The binder covers a mostly helical surface of NusB, a transcription antitermination protein from Pseudomonadota. Aromatic and aliphatic side chains line this patch, with charged residues and loops around its edges. All structures and binding effects here are predictions, and nothing has been measured.

Target sequence: MGEQTVKNRNLKGGARSAARLGAVQALYQLEVADGSSPEAVAQEFLDHRLGKEIEGARYAKADRDFFRDLVIGASAERPTLDGYIAHALVKEWPLDRLETIVRAILRAGVYELRHRPDVPTNTIINEYVDVAHAFYQDDAPRFVNGVLDRLAKEIRPS

Starting design, an 87-residue minibinder: PRSERDRRVTRREFEIFLRIFEFQKEFFLEDHRIRNEGAAFRFFRSLPERFRRLFRSLSPSMSRSEFFSELFSLMDREFRAFLRENR

This is the structural model for those sequences.
């Protein structure tokens, strides 16, 4: 039960959680604004986000490689990710009717489900539901949870 | 069923942008170890009102993507300008 064990777990989880929040914001920007590549947007975020050391800081320094992977990878695979999401949505909720930040959350989540077998399924779902809570006080996080649950069953069969 | 060109920026979408700006500002201030927090506060204090003025004055001829491109460009330029002036 040493302090080392608690620090290591919290530090790693904090760094990836910050990376996920940042990646969702970058993906949002890429969709709503014209003119910048995923690489350029990712670099702008990295230049302005180094985070503080864990001591007393609200935010851990974001995992830079994980952030870059999420932004560039999800952007490169967007048609495939959208195909999965559209298939998981009910008939009356077409993908282009979702709010842009919800699409960004789902794209990042599906990308992680497809490409990060090292991250447990429930961790991925909970992390992106937490990102939804950063932006919403209504039922949107519950919606994200339901869609990601369906996607996880499809992408990560038992 | 209005076309995509008739799609207007909603207040909800603009509020999401304002929330993003607050996250980016917090990360920026922590990330660059800004020593003079008062100067940073004064420098960034007017940006939310500038964003609101852009939203209130949104031209019918400006597309949704042009509007958000302008917002993000303004934000990024102000962050960069602050770093240059406070190094």
């Amino acid at each position: 039960m040493g302090e080392q064990t608690v620090k290591n777990r919290n530090l790693k989880g904090g760094a990836r959680s910050a990376a996920r929040l940042g990646a969702v914001q970058a993906l949002y920007q890429l969709e709503v604004a014209d003119g910048s590549s995923p690489e350029a947007v990712a670099q702008e975020f990295l230049d302005h986000r180094l985070g503080k050391e864990i001591e007393g800081a609200r935010y851990a320094k974001a995992d830079r490689d994980f952030f870059r992977d999420l932004v560039i990878g999800a952007s490169a695979e967007r048609p495939t990710l959208d195909g999965y999401i559209a298939h998981a949505l009910v008939k009356e909720w077409p993908l282009d009717r979702l709010e842009t930040i919800v699409r960004a959350i789902l794209r990042a989540g599906v990308y992680e489900l497809r490409h990060r077998p090292d991250v447990p399924t429930n961790t991925i779902i909970n992390e992106y539901v937490d990102v939804a809570h950063a932006f919403y006080q209504d039922d949107a996080p519950r919606f994200v949870n339901g869609v990601l649950d369906r996607l996880a069953k499809e992408i990560r069969p038992s | 069923p209005r076309s995509e060109r008739d799609r207007r920026v909603t207040r909800r979408e603009f509020e999401i942008f304002l929330r993003i700006f607050e996250f980016q500002k917090e990360f920026f201030l922590e990330d660059h170890r800004i020593r003079n927090e008062g100067a940073a506060f004064r420098f960034f204090r007017s940006l939310p009102e500038r964003f609101r003025r852009l939203f209130r004055s949104l031209s019918p001829s400006m597309s949704r993507s042009e509007f958000f491109s302008e917002l993000f460009s303004l934000m990024d330029r102000e962050f960069r300008a602050f770093l240059r002036e406070n190094r």

The binder meets this surface mainly through its first and third helices. Each variant is made from the best design so far, the incumbent, and compared with it. Every change is in the binder.

## Variant 1: positions 19, 27 and 72

With p.Arg19Lys, p.Phe27Thr and p.Phe72Tyr, predicted recognition of the target is better, and this becomes the incumbent. On helix 1, Lys19 stays against target Phe135 but lacks the arginine's hydrogen bond to the target Ala134 backbone. The smaller Thr27 trades target Leu21 and Arg49 for Leu50. On helix 3, Tyr72 keeps target Gln29 and loses Tyr28. These contacts offer no clear explanation for the gain, and no single change can take the credit.

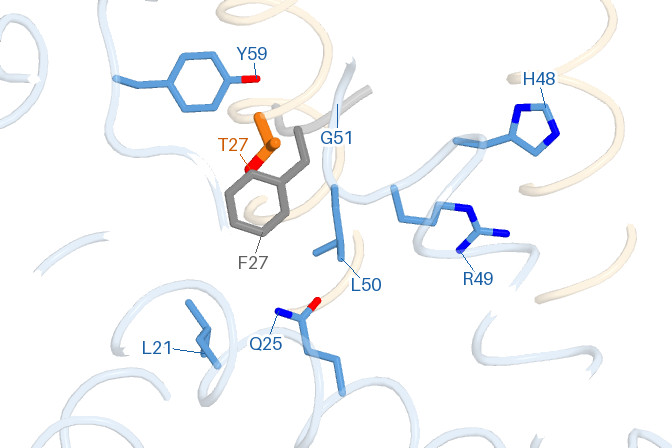
The p.Phe27Thr site, with the old side chain in gray, the new one in orange, and target residues including Leu21, Arg49 and Leu50 in blue. Dashes in these pictures mark polar contacts in a single prediction; a bond that most other predictions lack is treated as absent in the text.

## Variant 2: position 23

The binder bearing p.Phe23Asp is expected to stick far worse than the incumbent. Its Phe23, on helix 1, rests against target Leu21, Gln25, Ala134 and Phe135, whereas the aspartate version cannot be placed reliably on the target. A short, charged side chain probably both underfills this largely nonpolar site and pays heavily for shedding its water.

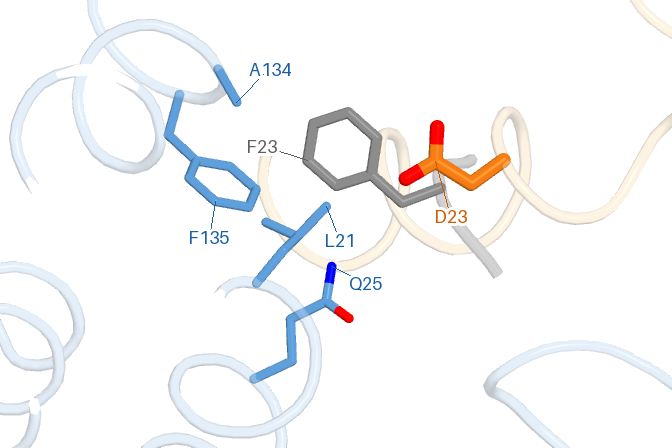
The p.Phe23Asp change beside target Leu21, Gln25, Ala134 and Phe135.

## Variant 3: positions 16 and 30

Our model suggests that p.Ile16Asn with p.Glu30Asp hinders recognition. Binder Ile16 nestles among target Tyr28, Ile101 and Phe135. Asn16 keeps the first two and hydrogen-bonds to target Glu99, but loses Phe135. Binder Asp30, like the glutamate, touches target Tyr59, and adds a backbone hydrogen bond to it. The new bonds may not repay putting an amide in a greasy site, although either change could be responsible.

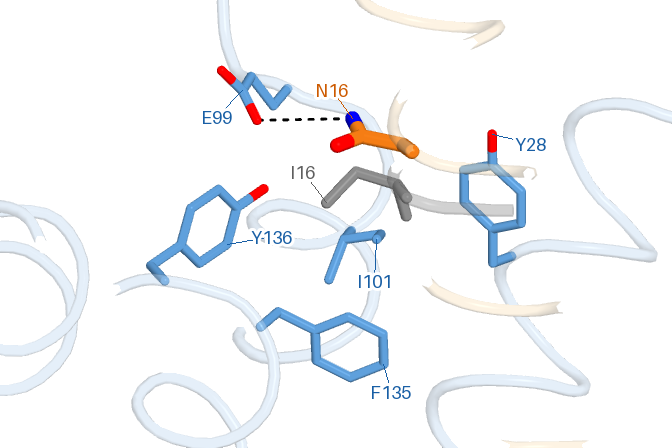
The p.Ile16Asn change among target Tyr28, Glu99, Ile101 and Phe135.

## Variant 4: positions 27 and 31

If we introduce p.Thr27Tyr and p.Asp31Trp, what we see is looser predicted binding. Binder Tyr27 adds target Ala18 and Leu21 to the threonine's Leu50 contact. Binder Trp31 spreads over target Leu50, Gly51, Tyr59 and Ala60, giving up the aspartate's hydrogen bond to the Lys52 backbone. Binder Phe23 also loses target Gln25. The larger rings reach more of the target, but perhaps disturb how helix 1 sits.

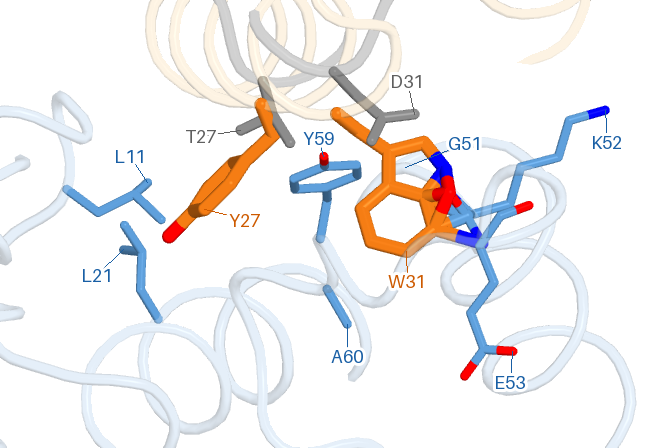
The p.Asp31Trp and p.Thr27Tyr changes near target Leu21, Gly51, Lys52, Tyr59 and Ala60.

## Variant 5: positions 19, 30 and 72

In the variant with p.Lys19His, p.Glu30Asp and p.Tyr72Phe, modelled recognition is much poorer. Binder His19 still meets target Phe135, and binder Phe72 still meets target Gln29, but Asp30 now lets go of target Tyr59. Elsewhere, binder Arg12 loses its salt bridge to target Asp138, and binder Phe23 loses target Gln25. Both variants containing Asp30 fall behind, which casts suspicion on the shorter acid without isolating it.

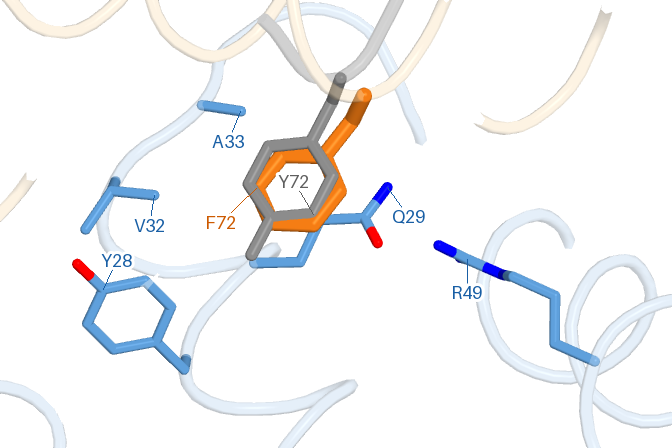
The p.Tyr72Phe change beside target Tyr28, Gln29, Val32 and Ala33.

## Variant 6: positions 17 and 65

A binder carrying p.Phe17Ala and p.Ser65Ile is predicted to hold the target far less well than the incumbent. Its Phe17 only grazes target Tyr28, and alanine makes no lasting contact. On helix 3, Ile65 keeps the serine's contact with target Asp34 and adds Val32. So little is lost that the contacts do not explain the drop. Possibly Phe17 supports the binder's fold, or a branched hydrocarbon suits the acidic target loop poorly.

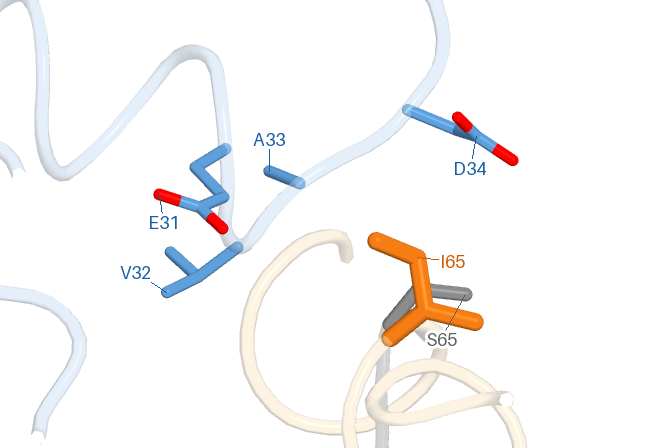
The p.Ser65Ile change next to target Glu31, Val32, Ala33 and Asp34.

## Variant 7: positions 12 and 33

The model suggests that p.Arg12Gln with p.Arg33Phe severely hinders recognition. Binder Arg12 lies against target Glu99 and Tyr136 and forms salt bridges with Glu99 and Asp138, while binder Arg33, in a loop, has no regular partner on the target. The variant's position on NusB is uncertain. Losing the positive charge beside those acids is the likelier cause, though an effect of the loop change cannot be excluded.

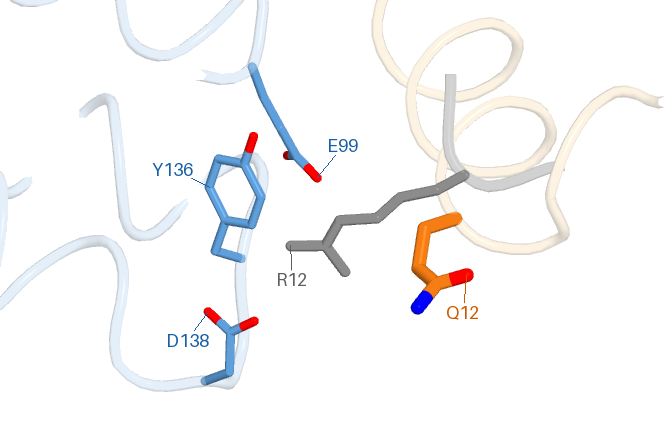
The p.Arg12Gln change, laid onto the incumbent's pose, with target Glu99, Tyr136 and Asp138.

## Variant 8: position 72

Introduce p.Tyr72Ile, and the prediction is looser binding. Isoleucine touches target Gln29 just as tyrosine does, but binder Ile16 loses target Tyr28. Since this change comes alone, the preference for tyrosine over isoleucine is clear. Its flat ring and hydroxyl may suit the glutamine's polar surroundings better than a branched hydrocarbon does.

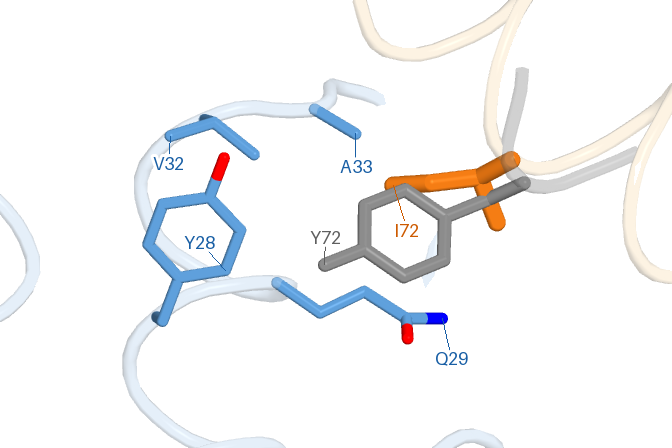
The p.Tyr72Ile change beside target Tyr28, Gln29, Val32 and Ala33.

## Variant 9: positions 27 and 72

With p.Thr27Tyr and p.Tyr72Ile together, computed recognition is much poorer. Binder Tyr27 retains target Leu50 and adds Arg49, while binder Ile72 again meets target Gln29. The drop exceeds that for Ile72 alone, suggesting that Tyr27 has a cost of its own. The contacts do not show why, but a preference for something small here also fits variants 1 and 4.

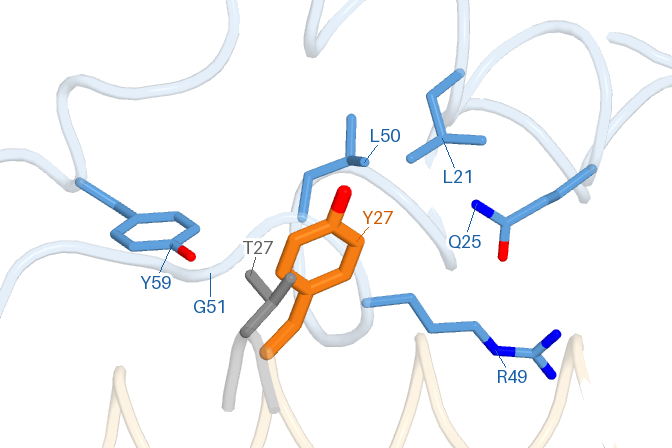
The p.Thr27Tyr change near target Leu21, Arg49, Leu50 and Tyr59.

## Variant 10: position 24

The binder bearing p.Gln24Glu is expected to stick much worse than the incumbent. Its Gln24, on helix 1, lies against target Phe45 and Arg49 and hydrogen-bonds to Gln25 and Arg49. Glutamate stays against Phe45 and gains a salt bridge to Arg49, but loses the Gln25 bond. The shape hardly differs, so the likely problem is a partly buried charge that cannot donate a hydrogen bond.

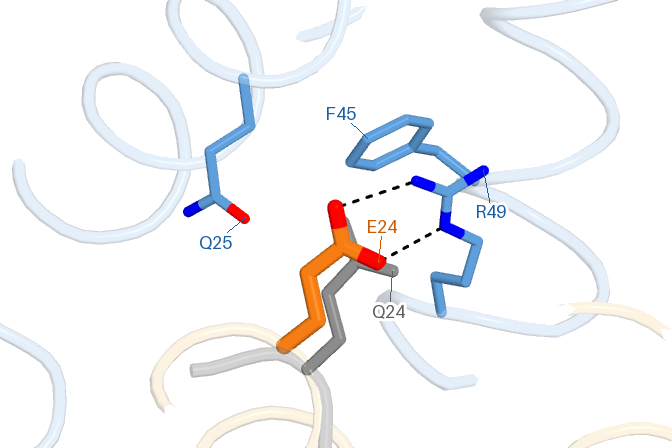
The p.Gln24Glu change among target Gln25, Phe45 and Arg49.

## Variant 11: positions 19, 30 and 80

Our model suggests that p.Lys19Tyr, p.Glu30Pro and p.Arg80Met together greatly hinder recognition. In the incumbent, these positions respectively touch target Phe135, touch target Tyr59 and form a salt bridge with target Glu44. No dependable bound arrangement emerges for the variant. Proline could disrupt helix 1, methionine cannot pair with an acid, and tyrosine may crowd its site, but their effects cannot be separated.

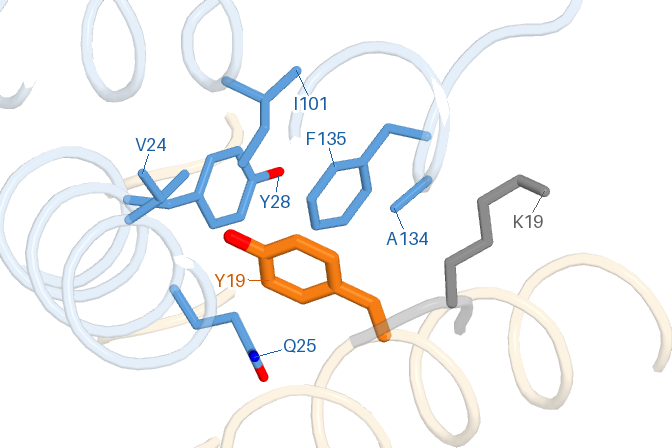
The p.Lys19Tyr change, laid onto the incumbent's pose, near target Tyr28, Ile101, Ala134 and Phe135.

## Variant 12: position 19

If we introduce p.Lys19Gln, predicted binding holds about steady, and the incumbent keeps its lysine. Glutamine leans against target Phe135 as lysine does. The positive charge therefore seems dispensable, and a flexible chain that can lie along the target's ring may be enough.

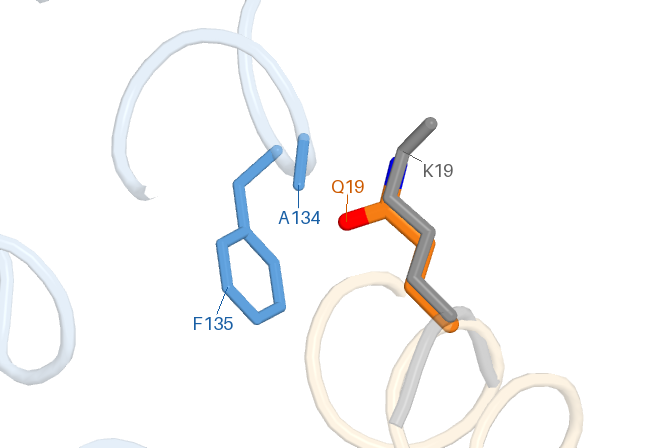
The p.Lys19Gln change beside target Ala134 and Phe135.

## Variant 13: positions 68 and 69

In the variant with p.Phe68Glu and p.Ser69Ala, predicted recognition is far poorer. On helix 3, Phe68 covers target Val32, while Ser69 only brushes target Ala33 and Asp34. The model cannot settle on how the variant docks. Replacing a nonpolar ring with an acid, against a valine and near target Asp34, is the more plausible cause, though neither change is tried alone.

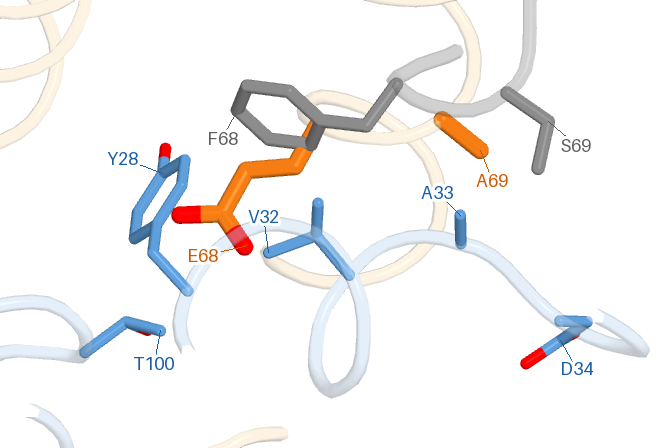
The p.Phe68Glu and p.Ser69Ala changes near target Val32, Ala33 and Asp34.

## Variant 14: position 24

The binder bearing p.Gln24Trp is predicted to stick better than the incumbent, and replaces it. Tryptophan gives up the glutamine's hydrogen bonds to target Gln25 and Arg49 and its Phe45 contact. It instead bonds to the target His48 backbone while staying against Arg49. Like glutamine and unlike glutamate, it is a neutral hydrogen-bond donor, and its broad ring may also interact favorably with the arginine.

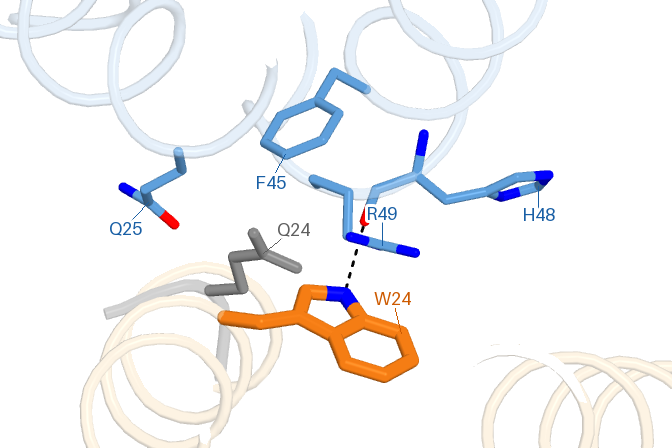
The p.Gln24Trp change among target Gln25, Phe45, His48 and Arg49.

## Variant 15: positions 23 and 79

The model suggests that p.Phe23Met with p.Phe79Met enhances recognition, so both are carried forward. In the Trp24 design, binder Phe23 touches target Ala134 and Phe135. Met23 keeps both and also reaches target Leu21. On helix 3, Met79 drops the phenylalanine's contact with target His48, and binder Arg12 loses its bridge to target Asp138. Methionine stays nonpolar, unlike Asp23, and may adapt better than a rigid ring, but the gain belongs to the pair.

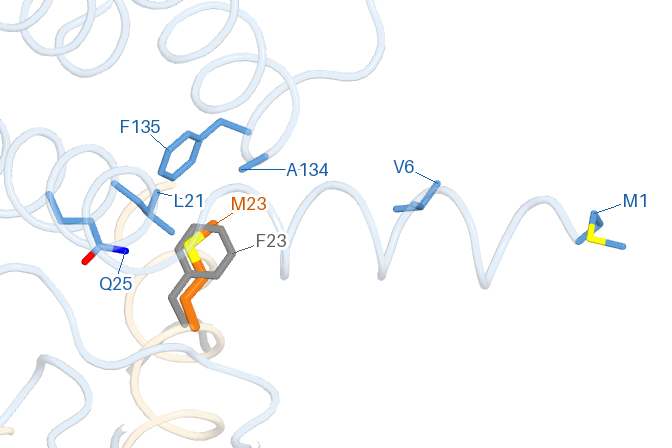
The p.Phe23Met change beside target Leu21, Gln25, Ala134 and Phe135.

## Variant 16: position 26

Introduce p.Glu26Ala, and we see essentially steady binding in the prediction, so the incumbent stays. Neither side chain at this helix 1 position makes a persistent contact with the target, which probably explains the tolerance.

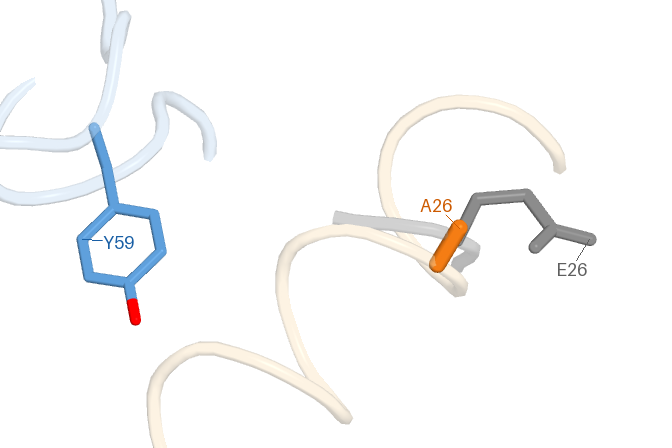
The p.Glu26Ala change with target Tyr59.

## The overall best and what NusB asks of a binder

Variant 15 is the best design, predicted to bind far better than the start, with a confidently modelled interface. It carries p.Arg19Lys, p.Phe23Met, p.Gln24Trp, p.Phe27Thr, p.Phe72Tyr and p.Phe79Met.

Final sequence: PRSERDRRVTRREFEIFLKIFEMWKETFLEDHRIRNEGAAFRFFRSLPERFRRLFRSLSPSMSRSEFFSELYSLMDREMRAFLRENR

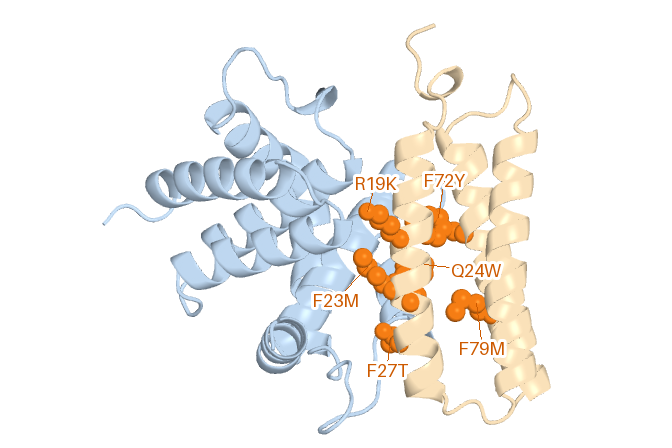
The whole final complex, with the target in pale blue, the binder in pale orange, and side chains that differ from the start as orange spheres.

The predictions favor a nonpolar core on helix 1, with binder Ile16, Ile20 and Met23 covering the patch formed by target Leu21, Tyr28, Ile101, Ala134 and Phe135. Beside it, position 24 does best with a large, neutral hydrogen-bond donor. In the final model, Trp24 lies against target Gln25, Phe45 and Arg49 and bonds to Gln25, so its exact bonding partner varies between models. Binder position 19 accepts lysine or glutamine, and position 27 appears to prefer small threonine against target Leu50.

On helix 3, the predictions favor Tyr72 by target Gln29 and, less certainly, Phe68 over target Val32 and Ser65 by target Asp34. Around the rim, it seems prudent to keep binder Arg12 and Arg80 opposite target Glu99 and Glu44, Glu30 against target Tyr59, and Asp31 at the target Lys52 backbone, although these are only changed in combinations.

The clearest things to avoid are acids at binder positions 23 and 24 and isoleucine at 72, with tyrosine at 27 also suspect. On this surface, an added contact or salt bridge improves nothing by default: the predictions favor side chains whose size and polarity suit their surroundings.